# Mutational analysis of a minibinder designed against SpoIIAA

The target was the anti-anti-sigma regulatory factor SpoIIAA from the Chlorobium/Pelodictyon group.

Target sequence: MEFSVDTSAGVRVGVAILPERIDAASCAELQAAAAGWLKQTANLVFDCSGLDFIDSSGLGVLVSTLRKTIEQDGDLKLACLGMKASMLMELTKAKRLFSIHPDAVSAIAAFHGGVRQ

Starting binder sequence: SPSEDREEEIEEVLKIIDSLRDAVKKGEPVEEFLKVLKRYDGESTEEYMRRNGMPDEKLFEKLKEYMR

Modelled complex:
């Protein structure tokens, strides 16, 4: 998982490129990585452009990571959300929890002047 | 407060996820899945899927795939 910090929005925004698959076997790795990213910034973008499959275990990590960003007065925004992940999020009523953007650039820009736009 | 409202929504979603995973684990029929979804939303997930051309059987199979 690649992670970088972007400052173009006037605040530190951490951008993580998600792997192809996040499930019960791999979601602990994402959870541990996210804990490290949150030490650098509470403003996160998860780039889902390469994400092909996510199950309820992976979704649970996304939701718990969002909660942690909120606890630090930040946000977790999702970029390039694919149809499969979008459907799981609709079915579980999770989609409304997230700020969803067509690409990482627009997700980063949404942190400009504030959080939760 | 807005922060408390978001935390309540997060808790609701986590409960929905847990309820759906439990129903899959128990082998519950599709009707029980629909009851869980109706309990937590004004527009049910089956209404959304029907509007978008996915029948209840396909919804049920999708849920089982993602709720392992």
């Amino acid at each position: 998982m690649e992670f970088s910090v972007d400052t173009s929005a006037g605040v530190r925004v951490g951008v993580a490129i998600l792997p192809e698959r996040i499930d019960a076997a791999s979601c602990a790795e994402l959870q541990a990585a996210a804990a490290g990213w949150l030490k650098q910034t509470a403003n996160l973008v998860f780039d889902c452009s390469g994400l092909d499959f996510i199950d309820s275990s992976g979704l649970g990590v996304l939701v718990s990571t969002l909660r942690k960003t909120i606890e630090q007065d930040g946000d977790l925004k999702l970029a390039c959300l694919g149809m499969k992940a979008s459907m799981l999020m609709e079915l579980t009523k999770a989609k409304r929890l997230f700020s969803i953007h067509p690409d990482a650039v627009s997700a980063i820009a949404a942190f400009h002047g504030g959080v939760r736009q | 407060s807005p922060s408390e409202d978001r935390e309540e929504e997060i808790e609701e979603v986590l409960k929905i996820i847990d309820s759906l995973r439990d129903a899959v684990k128990k082998g519950e029929p599709v009707e029980e899945f629909l009851k869980v979804l109706k309990r937590y939303d004004g527009e049910s997930t089956e209404e959304y899927m029907r509007r978008n051309g996915m029948p209840d059987e396909k919804l049920f199979e999708k849920l089982k795939e993602y709720m392992r």

All structures and binding outcomes described here were predicted by computation, and none was measured.

(1) L14->F + R21->I ranked lower than the template (the best design so far, initially the starting binder). In binder helix 1, L14 had rested against target V63, and R21 had hydrogen-bonded to target S56. Isoleucine cannot form that side-chain bond, which may have contributed, but the mutant could not be placed reliably and the two effects were not separable.

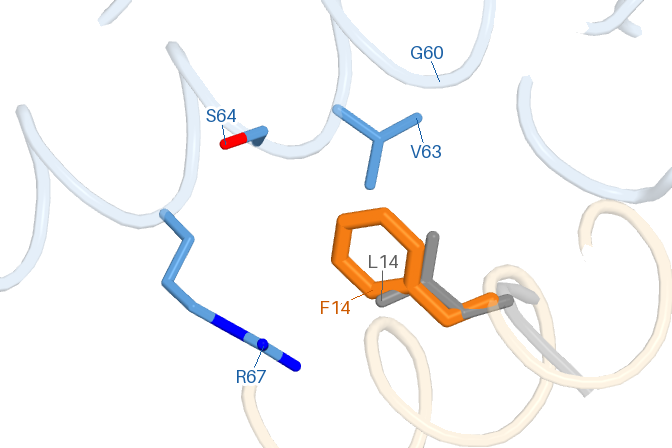
Binder L14->F near target G60, V63, S64 and R67, with the old side chain gray, the new one orange and target residues blue. Throughout, dashed lines are the polar contacts of just the one model drawn; some don't hold up in repeat predictions, and the text doesn't count them.

(2) L20->Y + M49->Q + Y66->H was predicted to diminish binding. In binder helix 3, M49 had covered target M87 and L91, whereas Q49 made no stable contact, suggesting that an amide was a poor substitute on this nonpolar patch. Binder Y20 reached target S56. In helix 4, H66 kept target F53, exchanged L88 for K84, and hydrogen-bonded to the target backbone at I54 instead of S56.

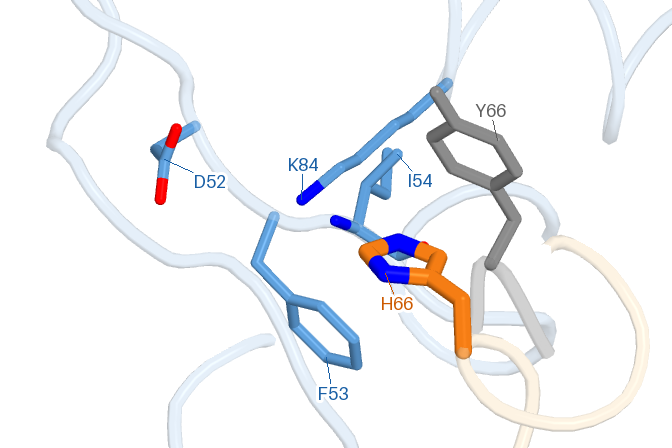
Binder Y66->H near target D52, F53, I54 and K84, with the old binder superimposed on the new pose.

(3) The calculation disfavored V13->I + K62->Y + R68->E. Binder I13 met the same target residues as valine had (K93, A94 and L97), and Y62 in helix 4 gained contacts with target K84 and M87. The binder's terminal residue lost only a marginal contact with target S56. These contacts did not explain the decline.

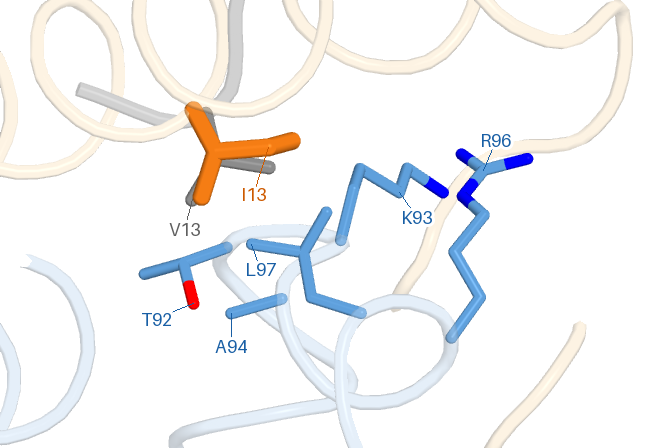
Binder V13->I beside target K93, A94 and L97.

(4) R6->W + Y66->R was predicted to be severely damaging. In binder helix 1, R6 had lain against target I70, formed a salt bridge with D75 and hydrogen-bonded to the L97 backbone. Binder Y66 had covered target F53 and L88. No dependable pose emerged, plausibly because one site lost a complementary charge while the other received a charge beside nonpolar residues.

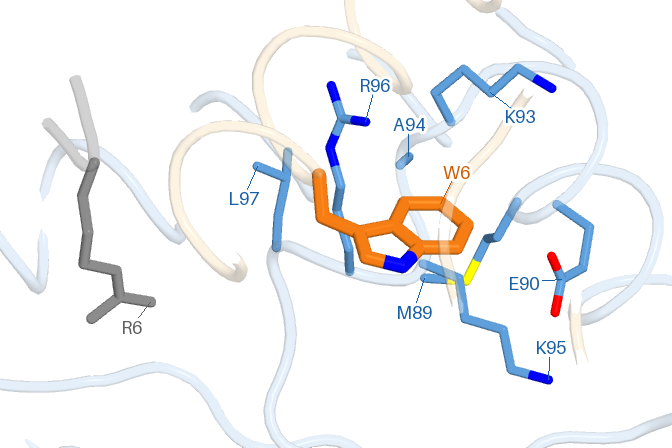
Binder R6->W, superimposed on the template pose, with target M89, E90 and K93 to L97.

(5) With L14->K + I16->V, the modelled interaction became much weaker. Both positions lay in binder helix 1, where L14 had contacted target V63 and I16 had contacted target T92 and K93. The mutant's placement was uncertain. Burying a lysine against valine would probably be costly, although the shorter side chain at position 16 may also have mattered.

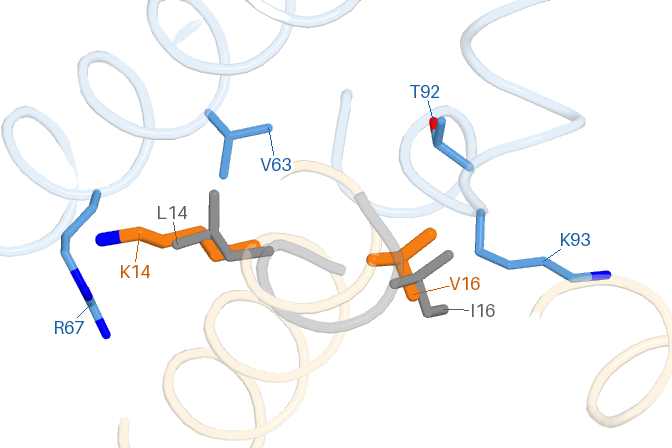
Binder L14->K + I16->V with target V63, R67, T92 and K93.

(6) Y40->V + Y66->R + R68->M ranked below the template. Binder Y40, in helix 2, and R68 had only grazed the target, so replacing the Y66 ring beside target F53 and L88 was the likeliest cause. This agreed with design 4, but neither design isolated the arginine or gave a trustworthy pose.

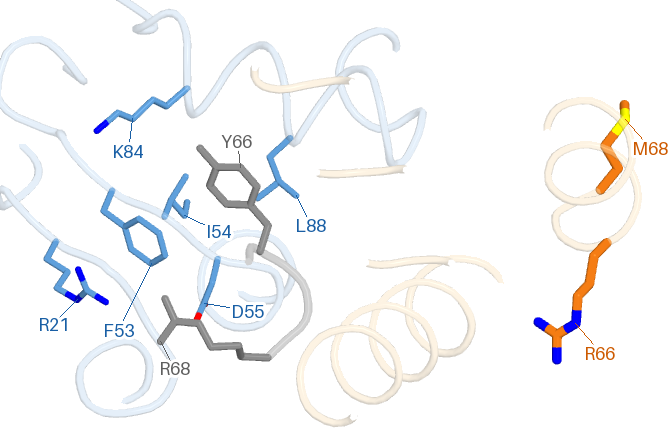
Binder Y66->R + R68->M, superimposed on the template pose, near target F53, I54, D55 and L88.

(7) Y48->F + K62->V + Y66->D was predicted to be tolerated, with little change in rank. Binder D66 gave up target F53 and L88 and approached the like-charged D55, although it hydrogen-bonded to the S56 backbone. Meanwhile, binder V62 engaged target M87 and L88, and binder F48 added target L91 to its contact with E90. The new nonpolar contacts may have offset the repulsion.

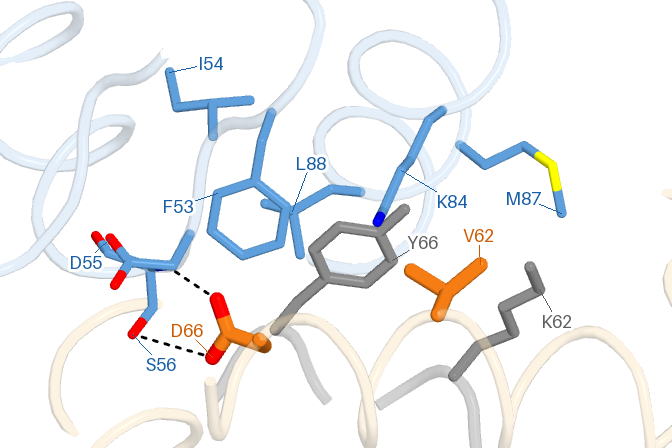
Binder Y66->D + K62->V with target F53, D55, S56, M87 and L88.

(8) R21->K + L63->P + M67->L left the ranking essentially unchanged. Binder K21 lay against target S56 and S57 without arginine's hydrogen bond, while binder positions 63 and 67 lost their contacts with target L91 and S56, respectively. The pose shifted, perhaps because proline disturbed helix 4. It was unclear why these losses cost so little.

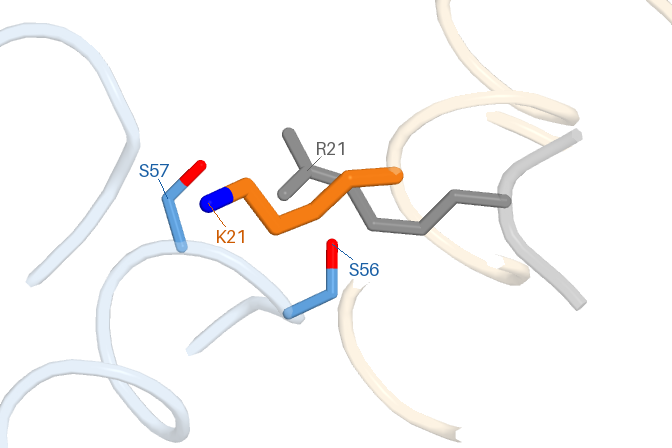
Binder R21->K beside target S56 and S57.

(9) I10->L + E12->W + R68->Q was strongly disfavored by the calculation. In binder helix 1, I10 had fitted among target L66, R67 and L97, and E12 had paired with target R96. Altered branching at a snug site or loss of the salt bridge could have been responsible, but the new complex was too uncertain to tell.

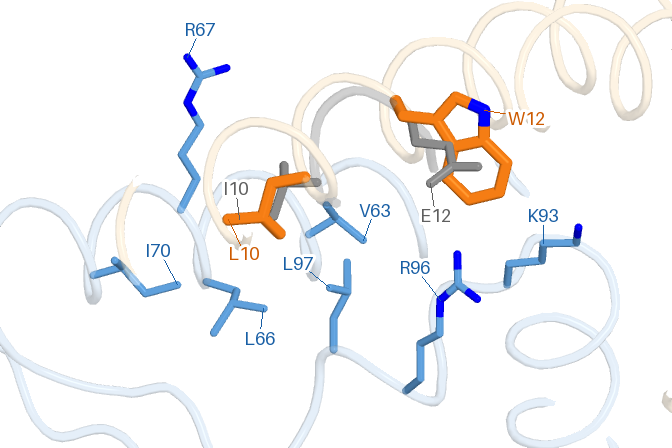
Binder I10->L + E12->W with target L66, R67, R96 and L97.

(10) R6->A + E12->Q + L20->M ranked far lower. The mutations removed the binder charges that had paired with target D75 and R96, whereas binder L20 had been at the fringe of the interface. No reliable pose was obtained. Together with designs 4 and 9, the result suggested that one or both salt bridges helped to position helix 1.

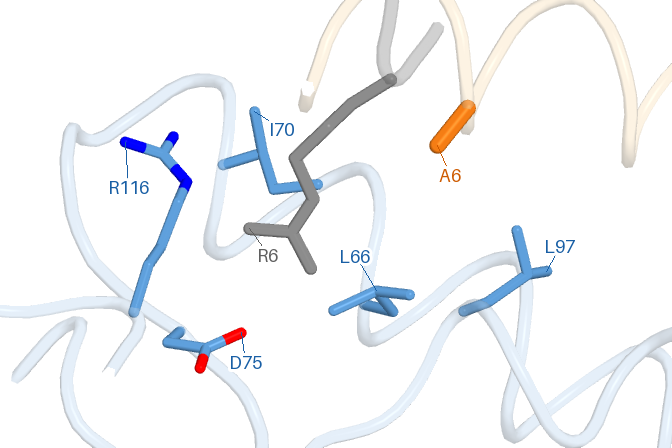
Binder R6->A, superimposed on the template pose, near target L66, I70, D75 and L97.

(11) L14->F + D41->N + M67->L was predicted to boost binding and became the template. The larger binder F14 spanned target V63 and G60, where the absence of a side chain presumably left room for a ring. In a binder loop, N41 traded aspartate's salt bridge with target K93 for a hydrogen bond to the L91 backbone. Binder L67 only brushed target S56, and binder E7 gained a salt bridge with target R67. In hindsight, R21->I was the more probable liability in design 1.

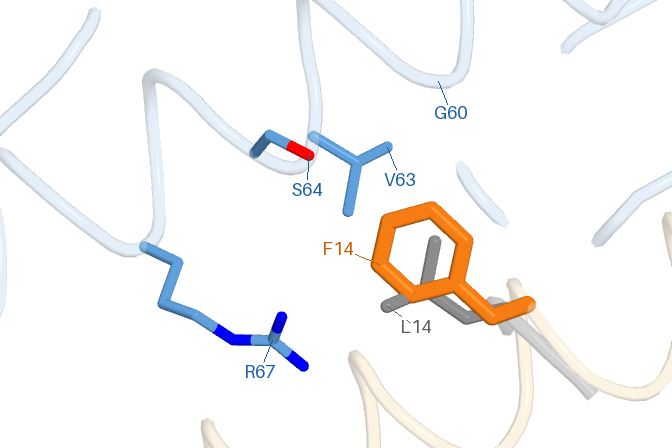
Binder L14->F with target G60, V63, S64 and R67.

(12) K35->N + S44->G ranked higher and was carried forward as the template. Neither position, in binder helices 2 and 3 respectively, contacted the target consistently before or after, so the benefit was probably indirect. Binder R51 gained a salt bridge with target E90, and binder N41 and Y48 reached target K93 and L91, respectively, while binder R68 lost its backbone hydrogen bonds. Glycine may have allowed helix 3 to settle differently.

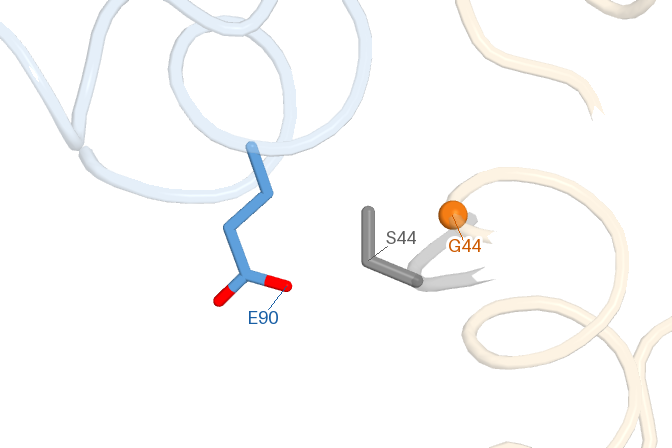
Binder S44->G with target E90.

(13) I17->L + Y40->E + T45->V was predicted to diminish binding sharply. Binder L17 kept target L59 and added S56 and T92, binder V45 closed against target L91, and binder E40 retained a backbone hydrogen bond to target K93. Elsewhere, binder R21 and Y48 lost their packing against target S56 and M87, and binder N41 lost its hydrogen bond to target L91. These indirect losses may have outweighed the local gains.

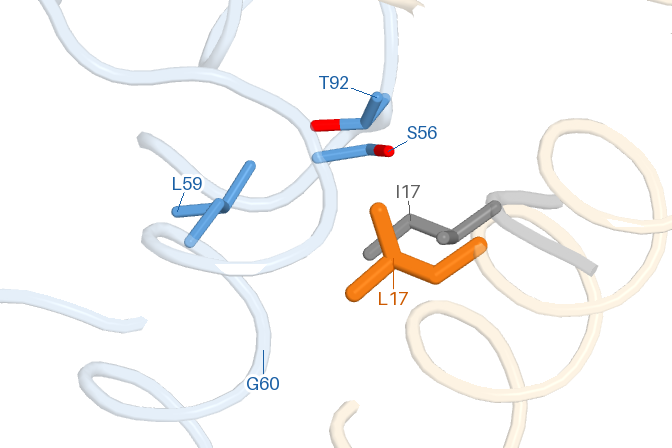
Binder I17->L among target S56, L59, G60 and T92.

(14) Y40->E + Y66->Q was neutral in the calculation, and the template was retained. Binder Q66 preserved tyrosine's contacts with target F53, L88 and S56, lost M87, and added a hydrogen bond to the I54 backbone. Binder E40 no longer hydrogen-bonded to target K93. A gain at position 66 may therefore have cancelled a loss at position 40.

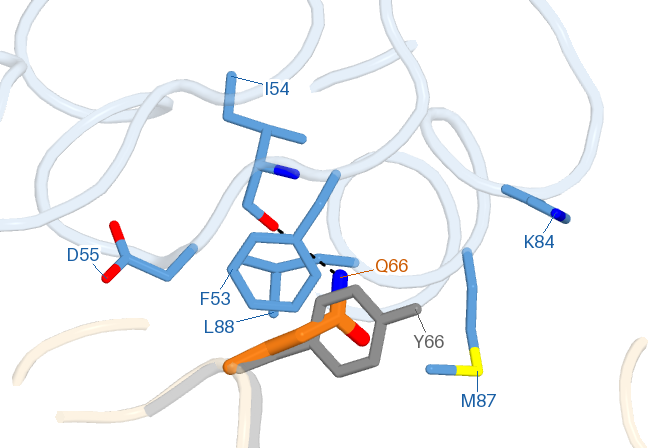
Binder Y66->Q near target F53, I54, M87 and L88.

(15) The modelled interaction weakened with E12->Y + F14->I + I16->T. Binder Y12 lost the salt bridge that E12 made with target K93 in this template. Binder F14 had covered target G60, V63, S64 and R67, of which isoleucine reached only V63, and binder T16 kept target T92 but not K93. Each mutation thinned the helix 1 interface, so any could have contributed.

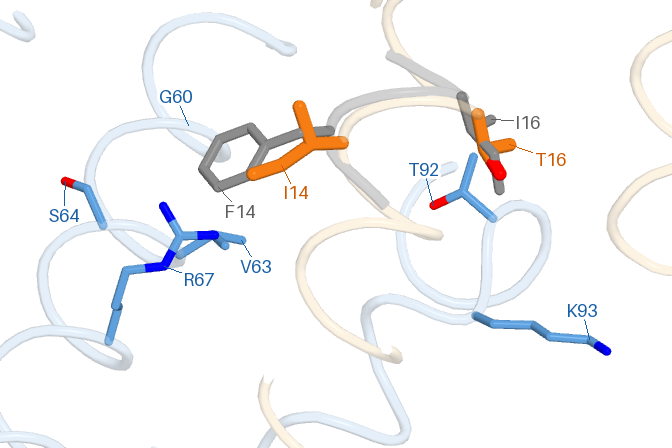
Binder F14->I + I16->T with target G60, V63, S64, R67, T92 and K93.

(16) R6->W + E9->V + Y48->W was predicted to be highly damaging. Binder E9 had been peripheral, but Y48 had lain across target M87, E90 and L91, where tryptophan might have been too bulky. The mutant's pose was unresolved. As in designs 4 and 10, a large decline accompanied removal of binder R6, the partner of target D75.

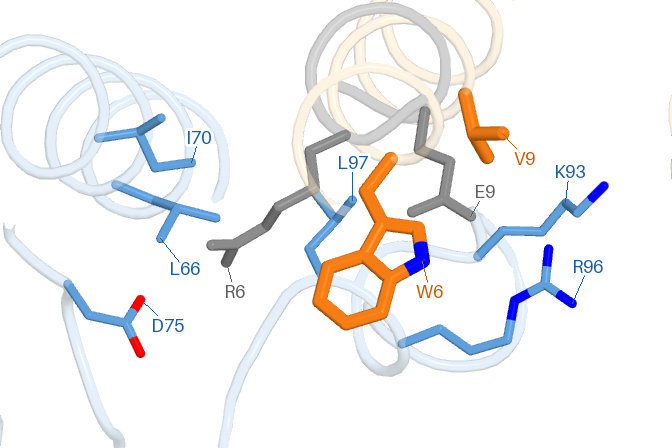
Binder R6->W + E9->V, superimposed on the template pose, near target I70, D75, R96 and L97.

(17) E11->K + L63->E + L67->Y ranked far below the template. All three binder residues had made only light contacts, and no credible pose was found. Charge offered a possible explanation: binder K11 would have faced the positive target R67, and binder E63 would have brought a carboxylate toward the nonpolar target M87, L88 and L91.

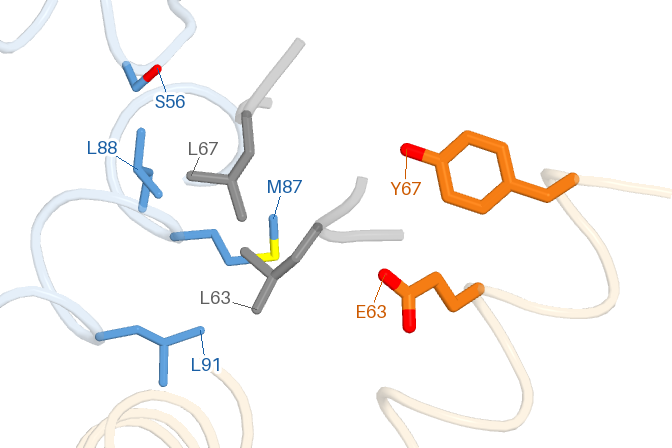
Binder L67->Y + L63->E, superimposed on the template pose, near target S56, M87, L88 and L91.

(18) I17->L + T45->V + Y66->Q was predicted to be advantageous and became the template. Binder L17 bridged target L59 and T92. Binder V45, with a methyl in place of threonine's hydroxyl, settled against target L91, as did binder L59. Binder Q66 contacted target F53, D55 and L88 and again hydrogen-bonded to the I54 backbone. This design differed from design 13 only in having Y40 and Q66, so keeping the former, gaining the latter, or both evidently mattered.

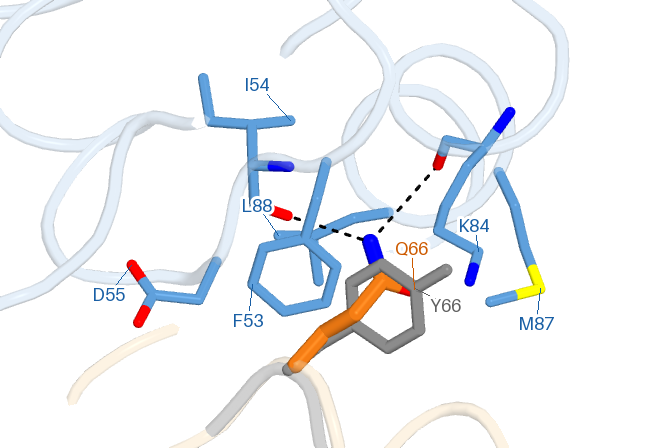
Binder Y66->Q with target F53, I54, D55 and L88.

Design 18 was the best overall and ranked far higher than the starting binder. It carried L14->F + I17->L + K35->N + D41->N + S44->G + T45->V + Y66->Q + M67->L, accumulated in designs 11, 12 and 18.

Final binder sequence: SPSEDREEEIEEVFKILDSLRDAVKKGEPVEEFLNVLKRYNGEGVEEYMRRNGMPDEKLFEKLKEQLR

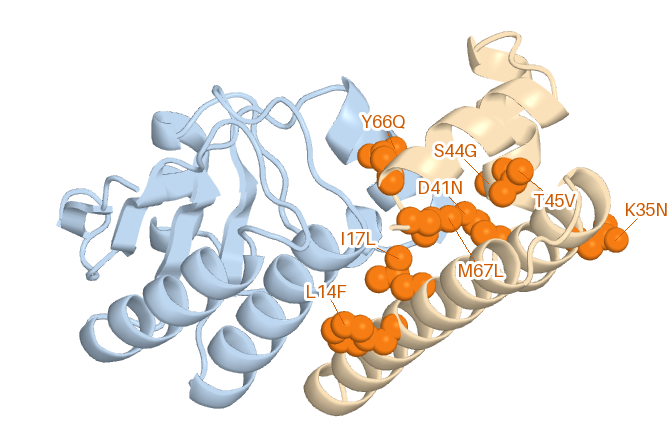
The final complex, with the target pale blue, the binder pale orange and side chains that differ from the start shown as orange spheres.

Because no mutation was tested alone, the preferences of this target were inferred from combinations. The predictions favored a nonpolar face on binder helix 1 (I10, V13, F14, I16 and L17) against target L59, V63, L66, T92, A94 and L97, with an aromatic ring over target G60. Charged residues bordered this face: binder R6, E7 and E12 paired with target D75, R67 and K93/R96, respectively, and binder R21 hydrogen-bonded to target S56.

Around target M87 and L91, the predictions favored hydrophobic cover from binder L37, V45, Y48, L59 and L63, with binder R51 pairing with target E90. Neutral amides at binder positions 41 and 66 appeared well suited to the target backbone at E90/L91 and I54. The calculation disfavored combinations that removed binder R6 or E12, put lysine at binder position 11 or 14, or introduced glutamine at 49, glutamate at 63 or arginine at 66.